# Designing a minibinder against a plant sulfhydryl oxidase

The target was a sulfhydryl oxidase from a flowering plant, a member of an enzyme family that forms disulfide bonds.

Target sequence: MSENPLEAILKATESLSRCVQTHLSRLFPAPQDHHHHRSSPPLLFVSSKPSALPQSTDATSPMKEKSAIPLTKEELGRATWTLLHTIAAQFPDHPTRQQKRDVKELMVILSRLYPCKECADHFKEILKANPVQAGSQAEFSQWLCHVHNVVNRSLGKLTFPCNRVNARWGKLDCKDRACDLQGTTGFNNQP

The site combined a helix near the target's N-terminus with a loop toward its C-terminus and several nearby arginines. The binder, 64 residues long, met it with two helices and the loop between them.

Starting binder sequence: MKKISLIQLIVIIILGTIAHIILDNYAEYYIDKKIEKGFDPDNKDEFTPEEKFLYPFYLRLDER

Here is the predicted structure of the unmutated complex.
């Protein structure tokens, strides 16, 4: 049982497969087709509501007042990540200084106002350990994915491979890029 | 004898490497398609058996 040659073989094949895939990625960089085929979009906070939930709380009494069904922490978290990742997907490639300050401030404000004190306090600690990085769209999207993974690990959830962030989180479905934020066009040209 | 053992080891490593490459690429395709249809990686309790099997290979994509 000991020093397992099978374990050594397995580690070698995993290492070799990573090496082969890395070299293939470098030799055949994705040529990023000139048109990205999007599929589908829209999500859906549209909400197909599932509200099927159940429950009959039978109020045998004459109360007529109805209350909205309370939101779960999981539902709020999912909606929050959807919003944040959509902001990141539409963040400019070359953000202005104000845009960089705005997203940093947004994260701080979120950590103060999130309506779950334990969640908010935890996010504050994560922001201290992981300062916001928003120098470009790609940098902010990667930073947000990393922080999402930090949160997930602390909750016992699986992480997500951040080189696939664009496969998971898309832009809002808007005609002709009408929803994109414009960053600086800098030195390229102008009018 | 020993030559055969070395050759068998080399063949096993090659075949295992090919199998890992195939699984990584299939997991990328499969999980990306499920995400387009609403699969939520944050909710592991609702993974189907196929998603549970393939997701570890999908995680390896960060290593490329």
């Amino acid at each position: 049982m000991s020093e397992n040659p099978l374990e050594a073989i397995l580690k070698a094949t995993e290492s070799l497969s990573r090496c082969v895939q890395t070299h293939l990625s470098r030799l055949f960089p994705a040529p990023q087709d000139h048109h990205h085929h999007r599929s589908s979009p829209p999500l859906l906070f549209v909400s197909s509501k599932p509200s099927a939930l159940p429950q009959s709380t039978d109020a045998t009494s004459p109360m007529k007042e109805k209350s909205a069904i309370p939101l779960t922490k999981e539902e709020l978290g999912r909606a929050t990540w959807t919003l944040l990742h959509t902001i990141a997907a539409q963040f400019p490639d070359h953000p202005t200084r104000q845009q960089k300050r705005d997203v940093k401030e947004l994260m701080v404000i979120l950590s103060r106002l999130y309506p779950c004190k334990e969640c908010a306090d935890h996010f504050k600690e994560i922001l201290k350990a992981n300062p916001v990085q928003a120098g470009s769209q790609a940098e902010f999207s990667q930073w947000l994915c990393h922080v999402h993974n930090v949160v997930n690990r602390s909750l016992g959830k699986l992480t997500f491979p951040c080189n696939r962030v664009n496969a998971r989180w898309g832009k809002l479905d808007c005609k002709d890029r009408a929803c994109d934020l414009q960053g600086t066009t800098g030195f390229n040209n102008q009018p | 004898m020993k030559k055969i053992s070395l050759i068998q080891l080399i063949v096993i490593i090659i075949l295992g490497t090919i199998a890992h490459i195939i699984l990584d690429n299939y997991a990328e395709y499969y999980i990306d398609k499920k995400i387009e249809k609403g699969f939520d990686p944050d909710n592991k309790d609702e993974f189907t058996p196929e998603e549970k099997f393939l997701y570890p290979f999908y995680l390896r994509l960060d290593e490329r």

All structures and binding changes described here were predicted by computation, and none was observed in an experiment.

## The second helix and the connecting loop

Trial 1 made the edit L59Q, and the modelled interface improved. In the binder's second helix, Leu59 had rested against target Phe160, whereas glutamine formed hydrogen bonds with target Thr159, including its backbone. An amide probably suited this spot because it could satisfy polar groups along the target loop. Binder Glu28 also gained packing against target Arg164. The edit was carried forward in the best design so far.

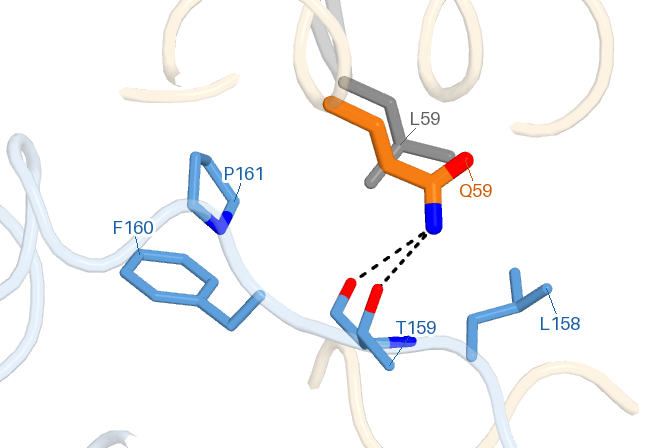
L59Q beside target Leu158, Thr159, Phe160 and Pro161, with the old side chain gray, the new one orange and the target's residues blue. The close-ups each come from a single predicted structure, whose polar contacts are dashed; some don't hold up in repeat predictions, and the text doesn't count them.

Trial 2 introduced G38A, and predicted binding was sharply reduced. Gly38, in the binder's connecting loop, had only grazed target Phe45, and the alanine variant could not be placed on the target with confidence. So faint a contact did not explain the result. Glycine can adopt backbone angles that strain other residues, and the loop may have needed that freedom.

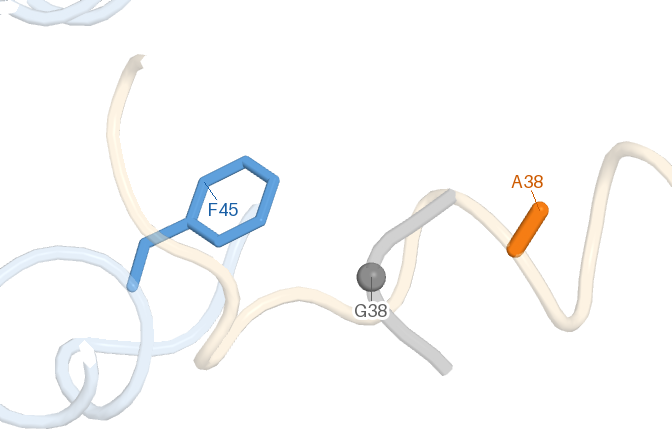
G38A near target Phe45, with the variant laid onto the earlier design's pose.

With Q59M/R60M, trial 3 was predicted to bind far worse. Binder Gln59 had hydrogen-bonded to target Thr159, and binder Arg60 to target Ser17, despite lying near the like charge of target Arg18. Methionine could replace neither side chain's polar bonding, and no reliable binding arrangement emerged. Losing the hydrogen bonds at position 59 was probably not the whole explanation, since the starting leucine had lacked them too.

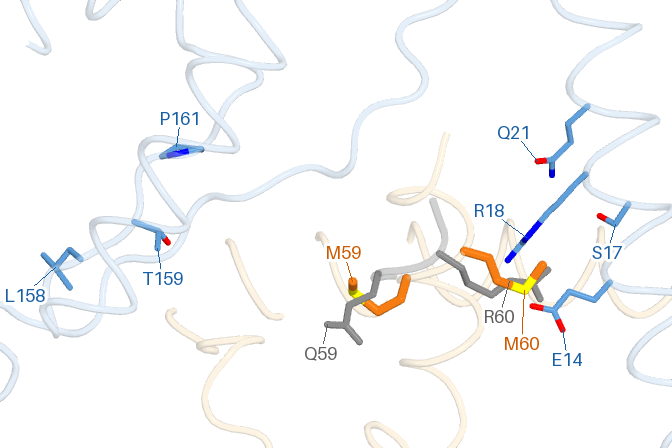
Q59M/R60M with target Glu14, Ser17, Arg18, Gln21 and Thr159.

In trial 4, G38M/R60S, the modelled interface deteriorated badly. The edits removed the binder's loop glycine near target Phe45 and shortened the side chain that had reached target Ser17, leaving the complex uncertain. Since even alanine had been damaging at position 38, methionine there might have been enough, and the effect of Ser60 remained unknown.

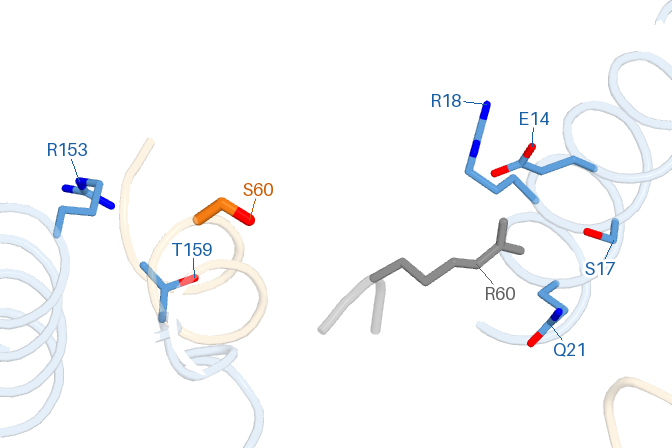
R60S near target Glu14, Ser17, Arg18 and Gln21, with the variant laid onto the earlier design's pose.

## Contacts with the target's arginines and loop

Trial 5 tested D40Q, which greatly reduced predicted binding. Asp40, in the binder's loop, had formed salt bridges with target Arg78 and Arg168. With glutamine, the model found no convincing way to dock the binder. A neutral amide can hydrogen-bond but cannot offset positive charge, so the carboxylate was probably what this site needed.

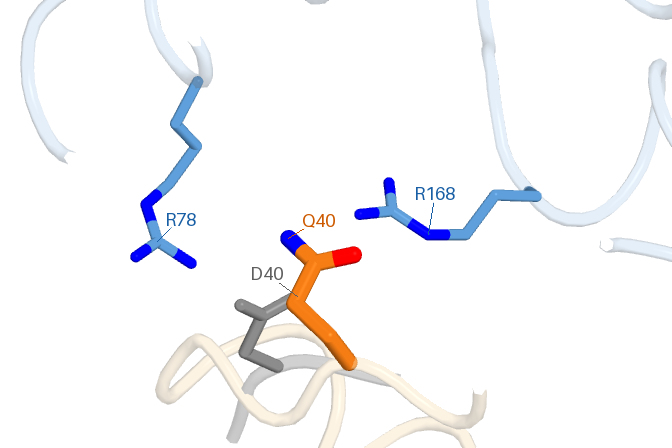
D40Q with target Arg78 and Arg168.

Y58N, in trial 6, was predicted to bind much worse. From the binder's second helix, Tyr58 had lain against target Phe160, Pro161 and Arg164, all good partners for a flat aromatic ring. Asparagine offered a much smaller, more polar surface, which may explain why the binder's position became uncertain.

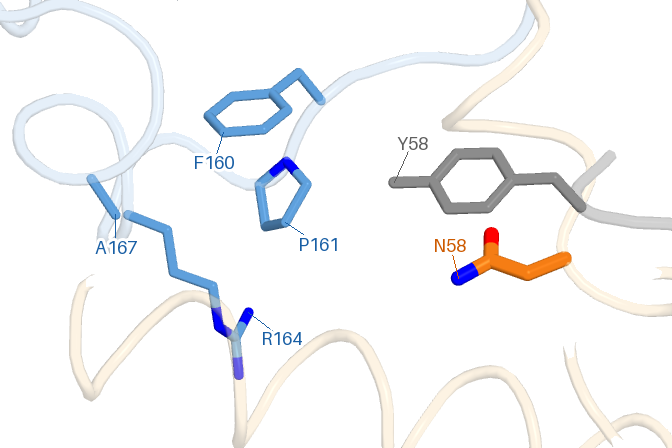
Y58N among target Phe160, Pro161, Arg164 and Ala167.

Trial 7 made the edit D40W, and the modelled interface deteriorated severely. Tryptophan removed the charge that had paired binder Asp40 with target Arg78 and Arg168, and no dependable complex was obtained. Aromatic rings can stack on arginine, but this result and D40Q together suggested a need for a compact, negatively charged group.

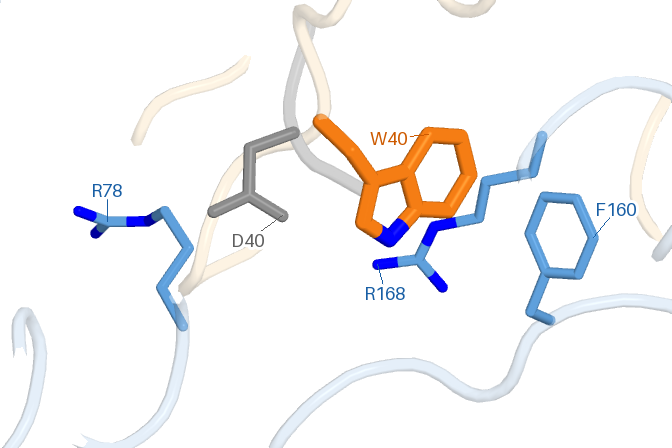
D40W near target Arg78, Phe160 and Arg168, with the variant laid onto the earlier design's pose.

Trial 8 combined I13L/K44I and left predicted binding essentially unchanged. In the binder's first helix, Ile13 had packed against target Thr13, while leucine only brushed target Ile9, Ala12 and Thr13. In the binder's loop, Ile44 kept the contact that Lys44 had made with target Leu158 but lost the hydrogen bond to the backbone of target Gly156. The binder also shifted, and its Leu9 came away from target Ile9. These contacts appeared dispensable in this combination, but the edits were not kept.

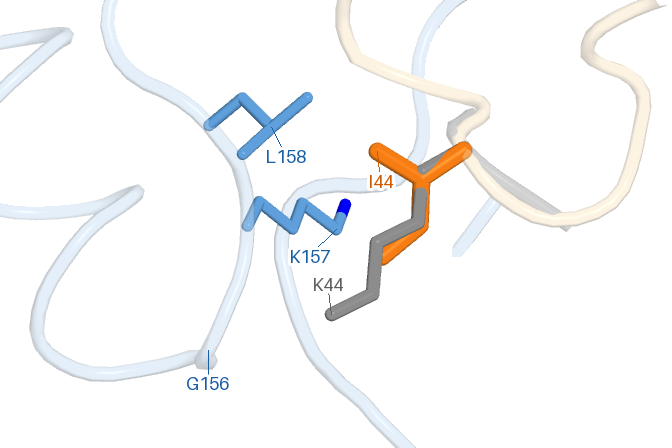
K44I beside target Gly156, Lys157 and Leu158.

For Y55F/Y58E, in trial 9, predicted binding was greatly reduced. Binder Tyr55 had rested on target Leu158 and hydrogen-bonded to the backbone of target Thr159, a bond that phenylalanine's side chain could not make. Glutamate at binder position 58 removed the ring that had covered target Phe160, Pro161 and Arg164. The variant had no trustworthy placement, and this trial could not separate the two losses.

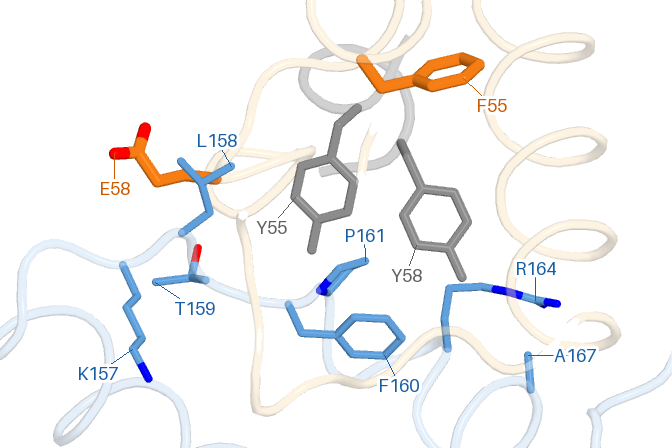
Y55F/Y58E along target Leu158 to Pro161 and Arg164, with the variant laid onto the earlier design's pose.

## The binder's C-terminal end

The design with L61Y, trial 10, was predicted to bind worse. Binder Leu61 had packed against target Arg164 while its backbone hydrogen-bonded to target Asn163. Tyrosine lost both interactions and made only glancing contact with target Arg18, and binder His20 lost its packing on target Ser17. The missing backbone bond suggested that the larger ring had displaced the chain itself.

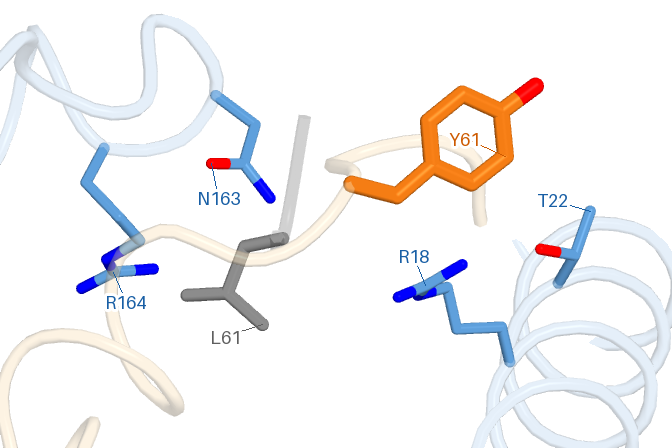
L61Y with target Arg18, Thr22, Asn163 and Arg164.

Trial 11, D62Q, caused a large deterioration of the modelled interface. Binder Asp62 had sat against target Pro161, and with glutamine the model could not settle on a bound arrangement. That contact alone did not account for the loss. In the starting design, Asp62 had also hydrogen-bonded to the backbone of target Cys162 and Asn163, so a short carboxylate may have fitted this stretch better than a longer amide.

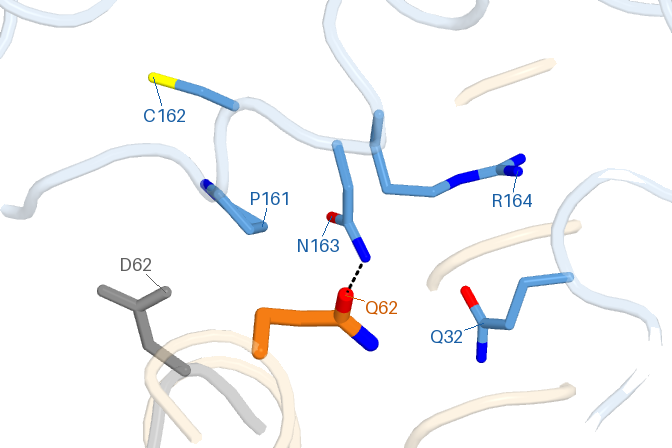
D62Q near target Pro161, Cys162, Asn163 and Arg164.

## The two helices along the target surface

After G16N, in trial 12, predicted binding was about the same. Gly16, in the binder's first helix, had scarcely reached target Thr13, and asparagine packed against it. There was evidently room for a side chain, but the added contact brought no clear benefit, and the edit was not carried forward.

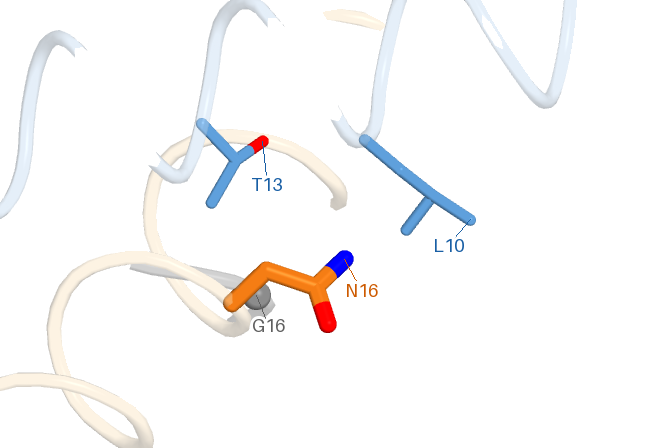
G16N beside target Leu10 and Thr13.

Trial 13 paired Y55I/E63W, and the design was predicted to bind far worse. Isoleucine removed the ring and hydroxyl with which binder Tyr55 had engaged target Leu158 and Thr159. Tryptophan removed the charge behind the salt bridge from binder Glu63 to target Arg18. Either change, or both, could have left the model unable to position the binder reliably.

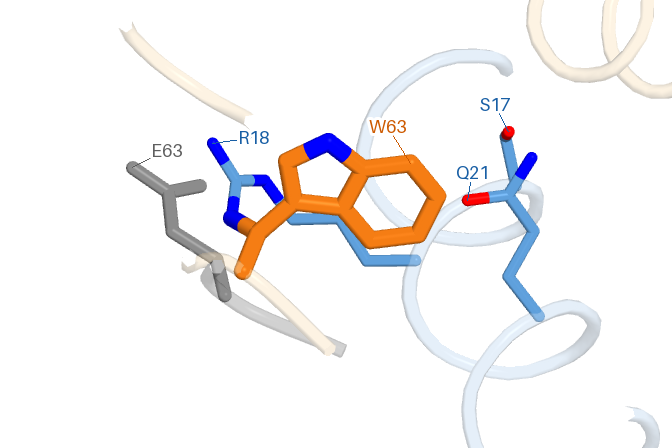
E63W with target Ser17, Arg18 and Gln21.

In trial 14, Y58W, predicted binding was strongly reduced. Tryptophan kept an aromatic surface where binder Tyr58 had met target Phe160, Pro161 and Arg164, yet gave no well-defined complex. Asparagine had also fared poorly, so the position seemed to depend on tyrosine's particular size and shape, and perhaps its hydroxyl.

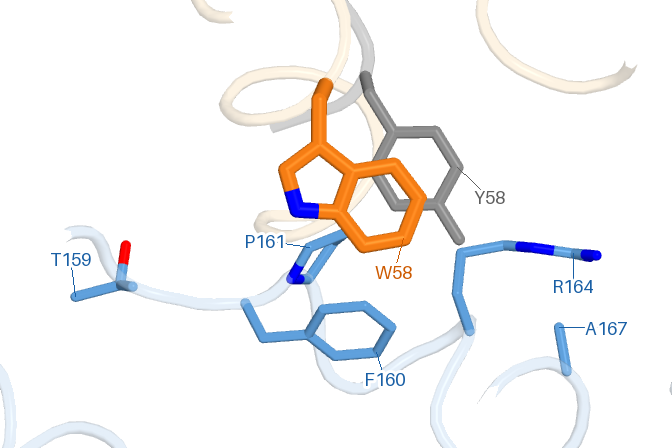
Y58W near target Phe160, Pro161, Arg164 and Ala167, with the variant laid onto the earlier design's pose.

Trial 15 introduced L9M/D24I in the binder's first helix, and the modelled interface improved. Met9 packed against target Ile9, as leucine had. Ile24 kept the packing of Asp24 on target Gln21 but gave up its hydrogen bond, and binder Ile21 lost contact with that glutamine. The contacts did not readily explain the gain. Methionine's flexibility or a nonpolar surface at position 24 may have helped, but neither was tested alone. Both edits joined L59Q in the best design so far.

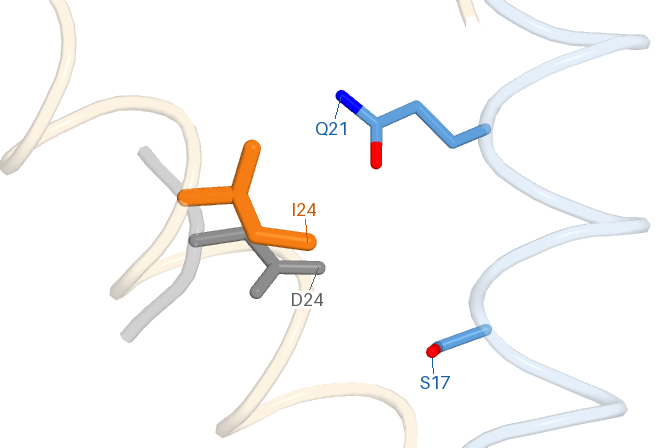
D24I beside target Ser17 and Gln21.

## Polar contacts in and around the target loop

Y55F alone, in trial 16, made the modelled interface deteriorate markedly. Binder Tyr55 had packed on target Leu158 and hydrogen-bonded to the backbone of target Thr159. Only its hydroxyl was removed, yet the binder could no longer be placed with any certainty. This pointed to the hydrogen bond as important, consistent with the earlier paired edits that had put phenylalanine or isoleucine here.

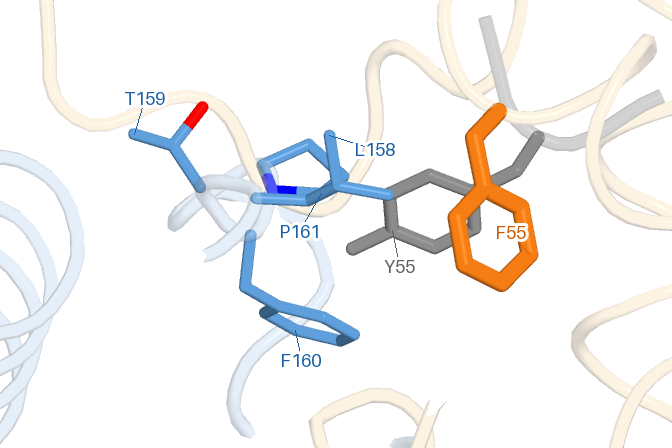
Y55F along target Leu158, Thr159, Phe160 and Pro161, with the variant laid onto the earlier design's pose.

With E36L/D42E, trial 17 was predicted to bind much worse. Glu36, in the binder's first helix, had formed a salt bridge with target Arg38, which leucine could not do. Asp42, in the binder's loop, had hydrogen-bonded to target His148 and Asn152 and paired with target Arg168. Glutamate kept that charge but may have been too long for the network. No credible complex emerged, and the loss could not be assigned to either edit.

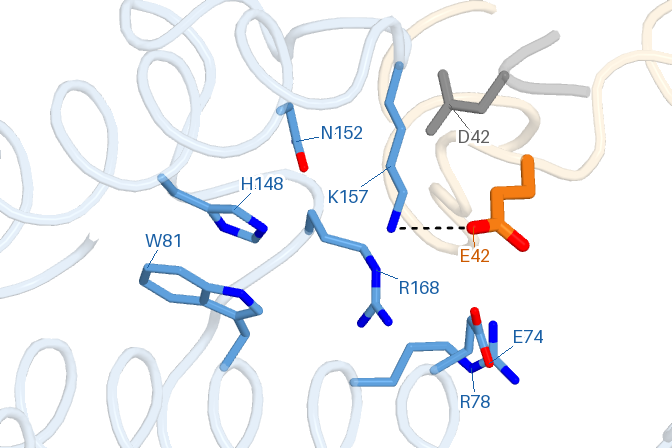
D42E among target Arg78, Trp81, His148, Asn152 and Arg168.

## What this target wants from a binder

The best design overall came from trial 15 and carried L9M/D24I/L59Q. It was predicted to bind far better than the starting design, and its interface was modelled with confidence.

Final binder sequence: MKKISLIQMIVIIILGTIAHIILINYAEYYIDKKIEKGFDPDNKDEFTPEEKFLYPFYQRLDER

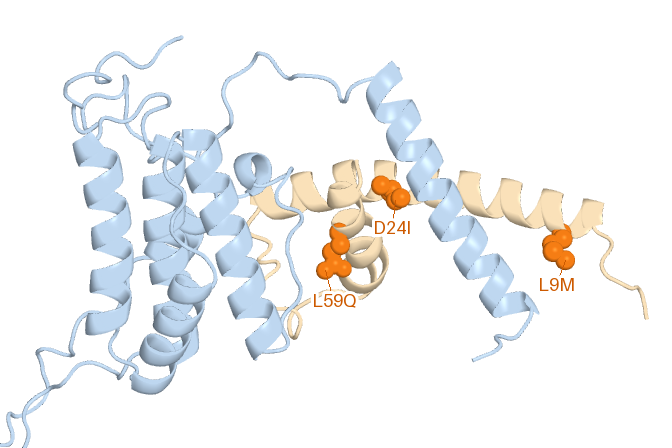
The whole final complex, with the target pale blue, the binder pale orange and the side chains that differ from the start as orange spheres.

Along the target loop from Leu158 to Arg164, the predictions favored close packing combined with well-placed polar groups. On the binder, this meant a hydroxyl-bearing Tyr55 and an amide at Gln59 facing target Thr159, Tyr58 against target Phe160 and Pro161, and Leu61 and Asp62 beside the end of that stretch.

Opposite the target's arginines, the predictions favored acidic side chains, most clearly binder Asp40 at target Arg78 and Arg168. Binder Glu36, Asp42 and Glu63 also formed salt bridges and Arg60 hydrogen-bonded to target Ser17, but these were changed only in pairs, so the case for each was weaker. Binder Glu28 and Asp32 paired with target Arg164 and went untested.

The binder's first helix was more tolerant at positions 13 and 16, and the predictions favored nonpolar Met9 and Ile24 together against the target's N-terminal helix. The changes they argued against were adding a side chain at binder Gly38, removing the charge of Asp40 or Asp62, dropping the hydroxyl of Tyr55, resizing Tyr58 and putting a bulky ring at position 61.